The target is the 16 kDa phloem protein 1 of Cucurbita.

Target sequence: MGMGMMEVHLISGKGLQAHDPLNKPIDPYAEINFKGQERMSKVAKNAGPNPLWDEKFKFLAEYPGSGGDFHILFKVMDHDAIDGDDYIGDVKIDVKNLLAEGVRKGKSEMPPRMYHVLAHKIHFKGEIEVGVSFKLQGGGGCGGCYPWEN

Starting nanobody (VHH), numbered sequentially rather than by an antibody scheme: QVQLQESGGGLVQPGGSLRLSCAASGFTFSYSYMYWVRQAPEKGLEWVSTIDPTGDTTYYKDSVKGRFTVSRDNAKNTLYLQMNSLKPEDAAQYYCAKGIPISMSDDPSRFRETYRGQGTQVTVSS

All structures and binding outcomes here were predicted computationally, not measured.

Trial 1 made p.Asp52Arg + p.Pro53Leu + p.Asp56Ile + p.Ser103Glu and gave a far poorer predicted binder than the starting design. In CDR2, Pro53 and Asp56 had rested on target Trp148 and Pro147, respectively. In CDR3, Ser103 had hydrogen-bonded to target Glu55, so a glutamate there may have brought repulsion. The variant could not be placed reliably on the target, and no single change could be blamed.

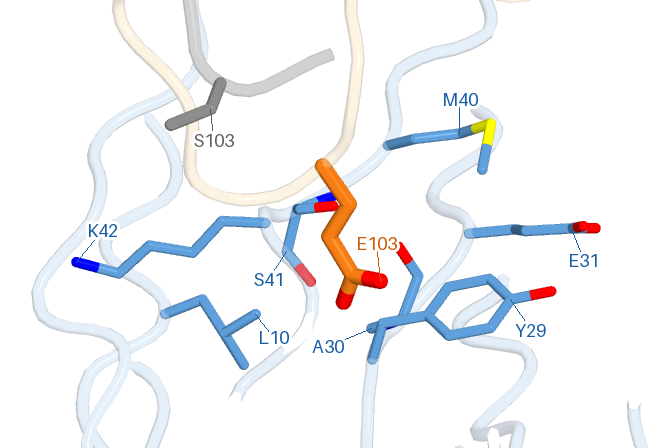
p.Ser103Glu near target Met40, Ser41 and Lys42, with the old side chain gray, the new one orange and target residues blue. These views use one predicted model apiece and draw its polar contacts as dashes; the text goes by what most predictions agree on, which may be fewer bonds.

Trial 2, p.Thr57Asn, produced a better predicted binder, which became the current lead. Thr57 in CDR2 had only grazed target Glu149, and the asparagine made no lasting contact, so the contacts did not explain the gain.

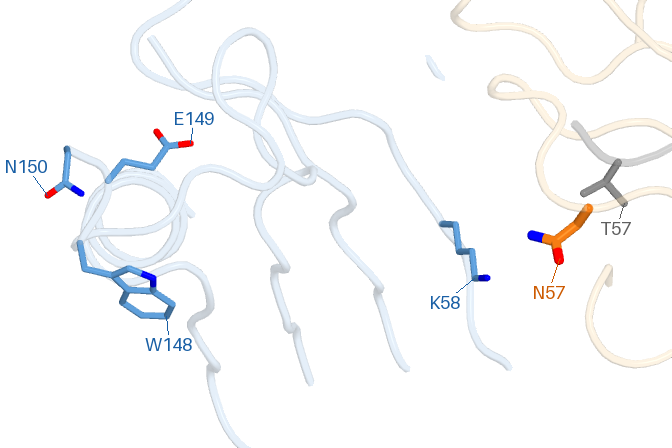
p.Thr57Asn with target Lys58, Trp148, Glu149 and Asn150.

In trial 3, p.Tyr33Asn + p.Pro101Leu + p.Ile102Ser made a much poorer predicted binder. Tyr33 in CDR1 and Pro101 in CDR3 had both packed against target Arg39. Pro101 had also formed a backbone hydrogen bond with target Met40, on which Ile102 lay. No dependable binding mode remained, perhaps because two large side chains became small and polar while the loop lost proline's rigidity.

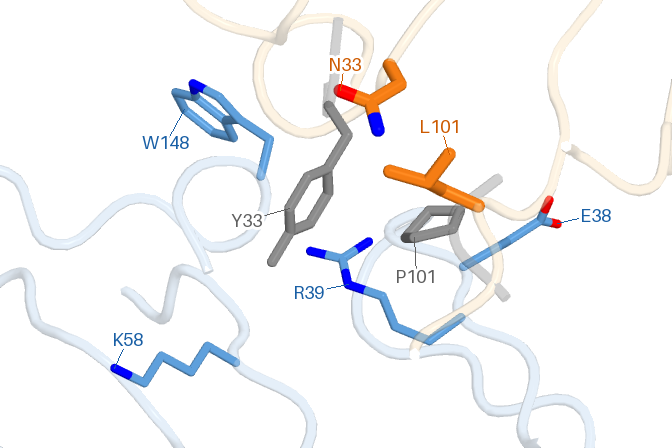
p.Pro101Leu and p.Tyr33Asn with target Glu38 and Arg39.

Trial 4 tested p.Tyr31Thr, a poorer predicted binder than the current lead. The CDR1 tyrosine had covered target Gln37 and Leu60, whereas the shorter threonine reached only Gln37. Losing the nonpolar contact with the leucine was the likely cost.

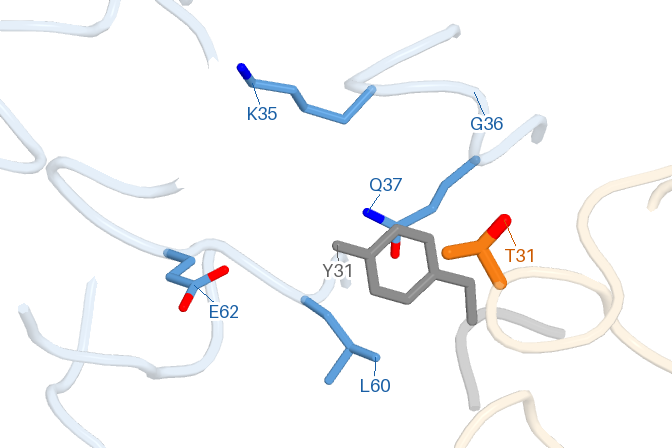
p.Tyr31Thr beside target Gln37 and Leu60.

Trial 5 combined p.Tyr31Thr + p.Ser103Val + p.Ser105Asp and was a far poorer predicted binder, with no credible placement on the target. Besides shortening residue 31, it removed the Ser103 hydroxyl that had bonded to target Glu55 and put an acid at 105, on the fringe of the same glutamate. The drop exceeded that of trial 4, which suggested that one or both CDR3 changes contributed.

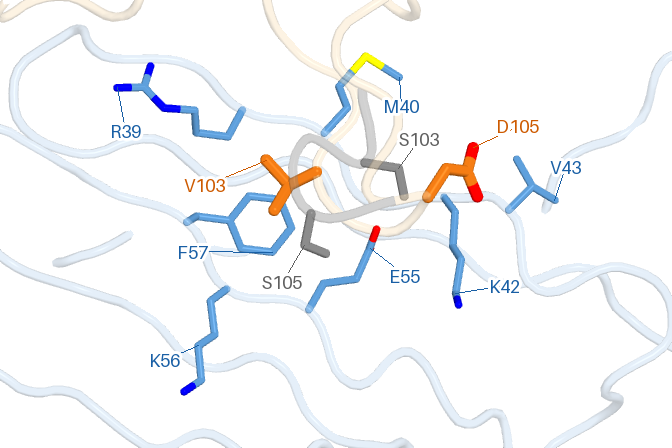
p.Ser103Val and p.Ser105Asp near target Met40, Lys42, Glu55 and Lys56.

With p.Tyr33Glu alone, trial 6 yielded a far poorer predicted binder. Tyr33 had lain against target Arg39, and although glutamate could in principle pair with arginine, no reliable complex emerged. This position probably needed the broad face of a ring against the arginine more than an opposite charge.

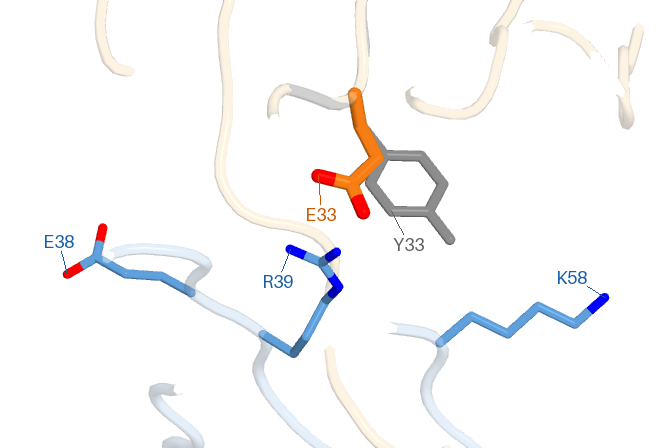
p.Tyr33Glu with target Glu38, Arg39 and Lys58.

Trial 7 isolated p.Ser103Val, which was enough to make a much poorer predicted binder. Ser103 had bonded backbone to backbone with target Met40, packed on target Lys42 and hydrogen-bonded to target Glu55. With valine, the binder's position became uncertain. Valine lacks a hydroxyl and branches right beside the backbone, so it may have both lost a polar contact and crowded the closely paired chains.

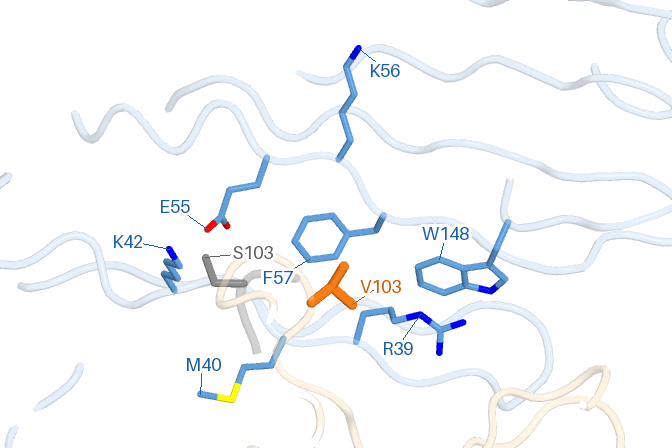
p.Ser103Val among target Met40, Lys42 and Glu55.

Trial 8 introduced p.Tyr31Thr + p.Pro53Glu + p.Ser105Asp, and this better predicted binder became the current lead. Pro53 had by then only skimmed target Arg39 and Leu60, whereas Glu53 formed a salt bridge with that arginine. Thr31 lightly touched target residues 35 to 37, and Asp105 brushed target Lys56.

Elsewhere, binder Lys98 gained a salt bridge to target Glu38, and Ser103 bonded to the backbone of target Lys42. Binder Asp106 settled on that lysine and no longer sat near the like charge of target Glu55, while Pro101 stopped packing on target Arg39. Improved charge pairing plausibly outweighed the loss of Tyr31, which had been costly alone, but neither new acid was tested separately.

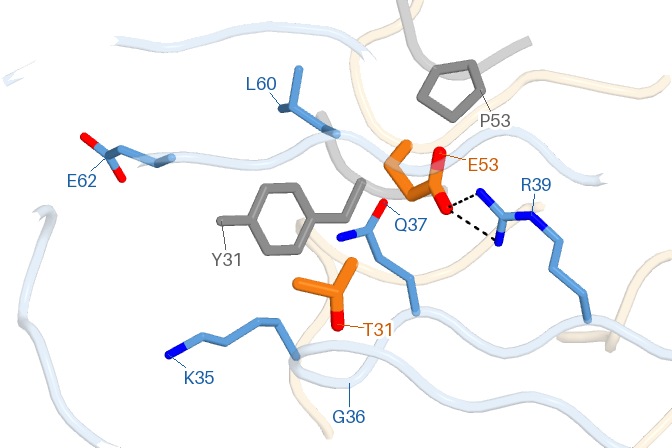
p.Tyr31Thr and p.Pro53Glu with target Gln37, Arg39 and Leu60.

Trial 9, p.Ser30Ala + p.Thr31Tyr + p.Glu53Pro + p.Asp105Gly, was a far poorer predicted binder. Tyr31 again covered target Gln37 and Leu60, Ala30 grazed that leucine, and Pro53 lay on target Trp148. However, the salt bridge to target Arg39 disappeared, Gly105 had no stable contact, and binder Asp106 stopped packing on target Lys42. The restored packing apparently could not make up for the two acids.

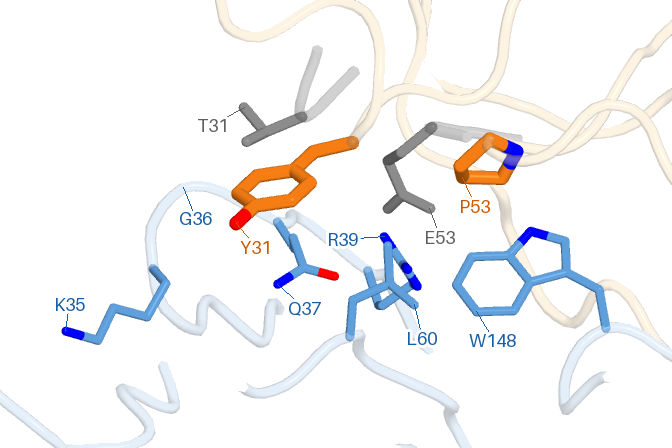
p.Thr31Tyr and p.Glu53Pro with target Gln37, Arg39, Leu60 and Trp148.

Trial 10 made p.Met104Ile, a comparable predicted binder that was not adopted. Neither side chain at this CDR3 position held a contact with the target, which likely explained the tolerance. Binder Asp56 came near the like charge of target Glu149 without evident cost.

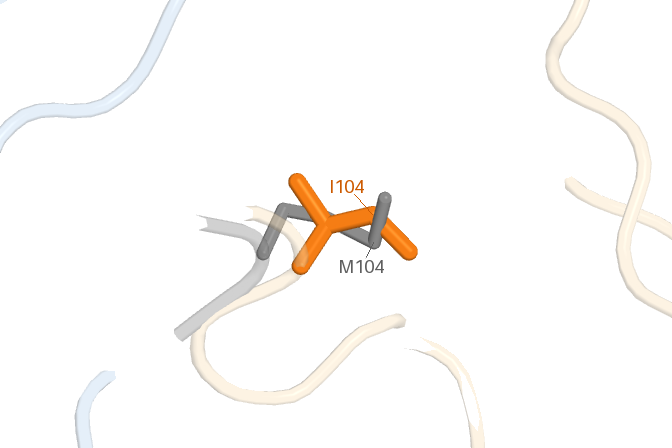
p.Met104Ile, with no target residue close enough to draw.

In trial 11, p.Ser30Ala + p.Thr31Phe + p.Glu53Ser + p.Pro101Leu resulted in a much poorer predicted binder that lacked a well-defined pose. Serine could not replace the salt bridge from Glu53 to target Arg39. Leucine could in principle keep the backbone bond to target Met40, but Pro101 may have held the loop in shape for it. These effects were not separated from the CDR1 changes.

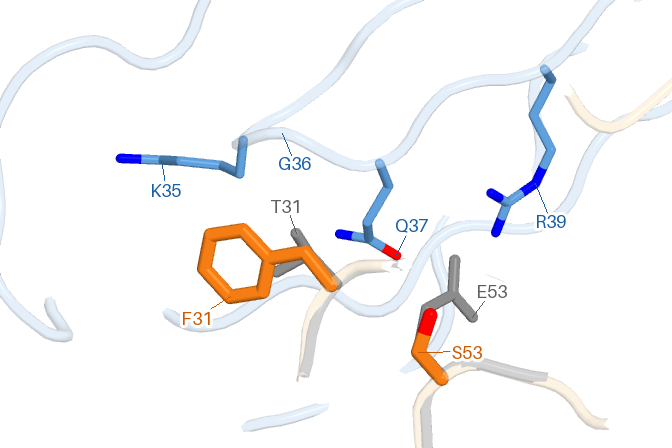
p.Thr31Phe and p.Glu53Ser near target Lys35, Gly36, Gln37 and Arg39.

Trial 12 applied p.Thr31Phe + p.Ile100Leu + p.Asp105Ser and gave a far poorer predicted binder, whose placement was unreliable. Thr31 and Asp105 had made only glancing contacts, while Ile100 in CDR3 had packed along target Glu38, Arg39 and Met40. Leucine branches farther from the backbone and may have fitted that strand less well, though it was never tried alone.

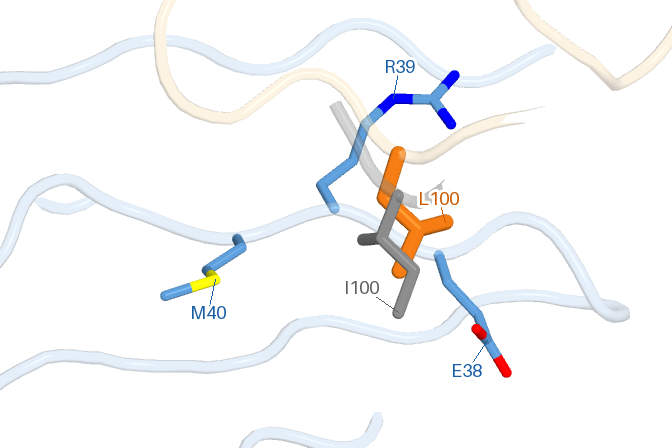
p.Ile100Leu beside target Glu38, Arg39 and Met40.

After p.Asp56Gly in trial 13, the design was about as good a predicted binder as the current lead, which stayed in place. Asp56 in CDR2 had no persistent contact to lose. Gly56 just reached target Gly144, and binder Thr31 gained a hydrogen bond to the backbone of target Gly36, with no clear net benefit.

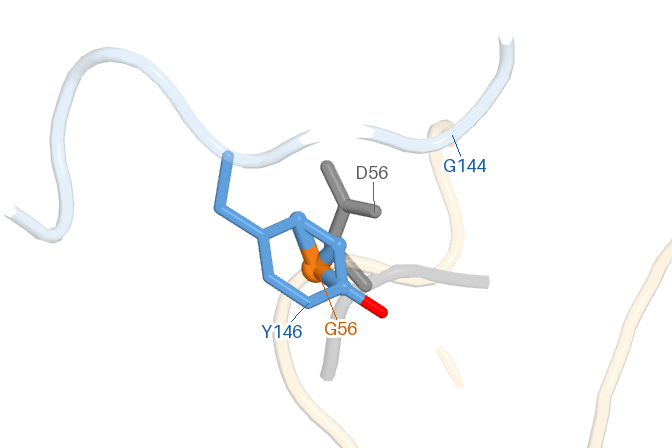
p.Asp56Gly with target Gly144 and Tyr146.

Trial 14, p.Arg112Val, made a poorer predicted binder. Arg112 in CDR3 had formed a salt bridge with target Glu31 and leaned on target Met40. Valine kept the methionine contact, which pointed to the missing charge pair as the cause.

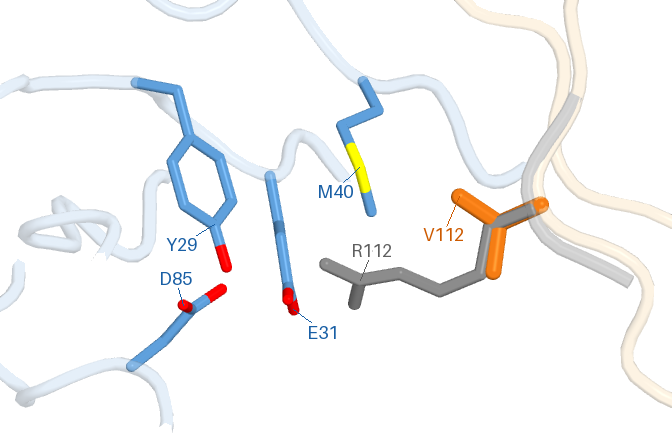
p.Arg112Val among target Tyr29, Glu31, Met40 and Asp85.

Trial 15 combined p.Asp56Gly + p.Ile100Thr + p.Ser103Tyr + p.Met104Ile and was a better predicted binder, taken forward as the current lead. Thr100, branched like isoleucine, kept the packing on target Glu38, Arg39 and Met40 and added a hydrogen bond to the glutamate. Tyr103 preserved the backbone bond with target Met40 and packed on target Lys42 and Glu55, giving up serine's hydrogen bonds to them. Binder Ile102 and Arg110 gained packing on that lysine as Asp106 lost it.

Gly56 and Ile104 made no steady contacts and had each been neutral alone, so the gain probably came from position 100, 103 or both. The fit of tyrosine also suggested that valine's problem at 103 had been shape rather than size or the lost bond to target Glu55.

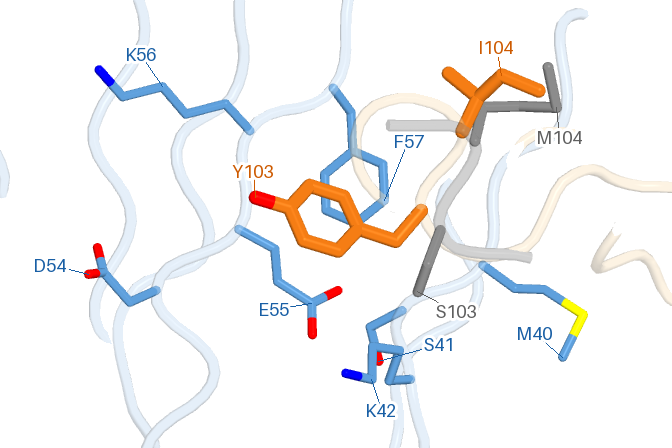
p.Ser103Tyr and p.Met104Ile with target Met40, Lys42 and Glu55.

Trial 16 tested p.Glu53Ser + p.Thr54Asp + p.Pro101Leu + p.Ile102Ser, a much poorer predicted binder with no trustworthy pose. It removed the acid paired with target Arg39, the proline bonded to the backbone of target Met40, and the isoleucine lying across target Met40 and Lys42. It also put a charge where Thr54 had skirted the nonpolar target Leu60 and Trp148. Any of these could have contributed.

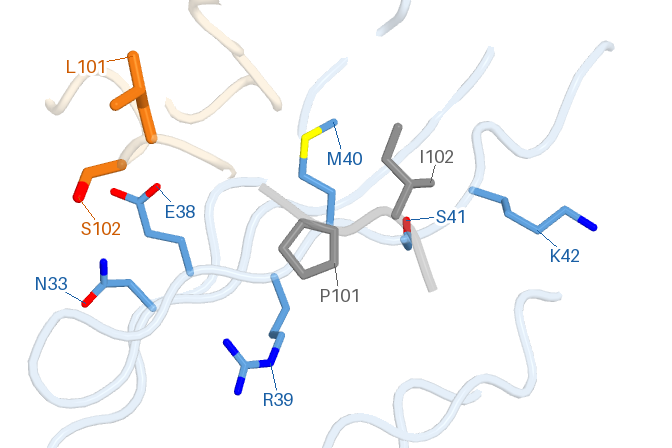
p.Ile102Ser and p.Pro101Leu along target Arg39, Met40, Ser41 and Lys42.

In trial 17, p.Glu53Asn + p.Arg110Glu + p.Arg112Phe led to a far poorer predicted binder. Arg110 in CDR3 had packed on target Lys42 despite their like charges, so glutamate might have seemed a natural fit. But Glu53 had paired with target Arg39, and Arg112 had by then bridged to target Glu31 and Asp85 and hydrogen-bonded to target Tyr29. No convincing complex formed, and losing those interactions probably outweighed any relief at 110.

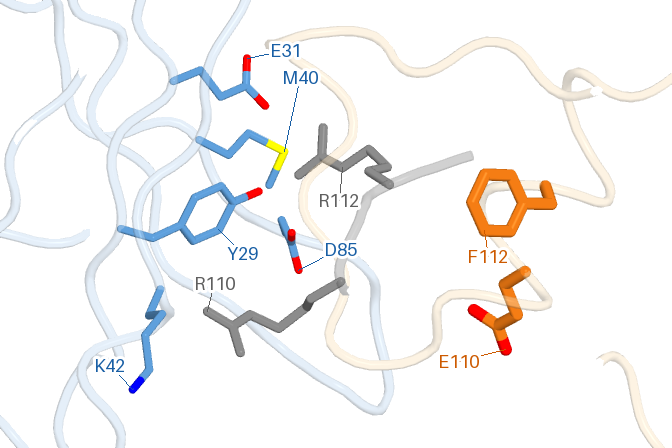
p.Arg112Phe and p.Arg110Glu with target Tyr29, Glu31, Lys42 and Asp85.

The best design overall came from trial 15 and was a far better predicted binder than the start, with a confidently modelled interface. It carried p.Tyr31Thr + p.Pro53Glu + p.Asp56Gly + p.Thr57Asn + p.Ile100Thr + p.Ser103Tyr + p.Met104Ile + p.Ser105Asp.

Final sequence: QVQLQESGGGLVQPGGSLRLSCAASGFTFSTSYMYWVRQAPEKGLEWVSTIDETGGNTYYKDSVKGRFTVSRDNAKNTLYLQMNSLKPEDAAQYYCAKGTPIYIDDDPSRFRETYRGQGTQVTVSS

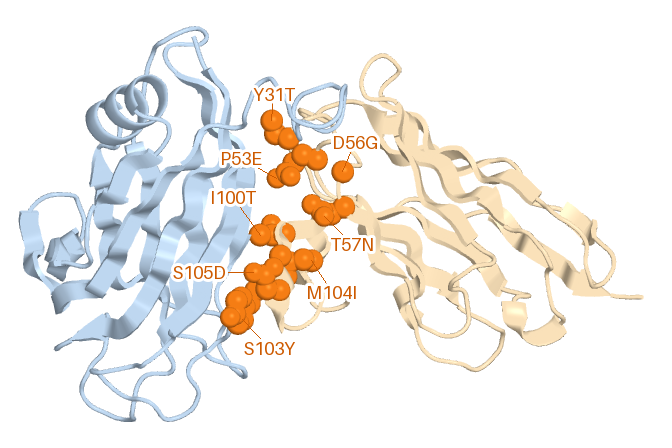
The final complex, with the target pale blue, the binder pale orange and side chains that differ from the start as orange spheres.

The predictions favored a CDR3 running along target Glu38 to Lys42, held by backbone hydrogen bonds from binder positions 101 and 103 to target Met40. The preferred combination had threonine at 100 for packing and a hydrogen bond, proline at 101, a hydrophobic isoleucine at 102 and tyrosine at 103, where serine was also accommodated. Around this core, they favored the ring of binder Tyr33 and an acid at 53 against target Arg39, binder Asp106 in a salt bridge with target Lys42, and a long, positive arginine at 112 reaching target Glu31 and Asp85.

Binder positions 56 and 104 tolerated glycine and isoleucine, respectively, while threonine at 31 was favored only alongside the acids at 53 and 105. The clearest things to avoid were glutamate at 33 and valine at 103 or 112, each unfavorable by itself. Replacing binder Glu53, Pro101 or Ile102, or putting leucine at 100, was also disfavored, though that evidence came only from combined changes.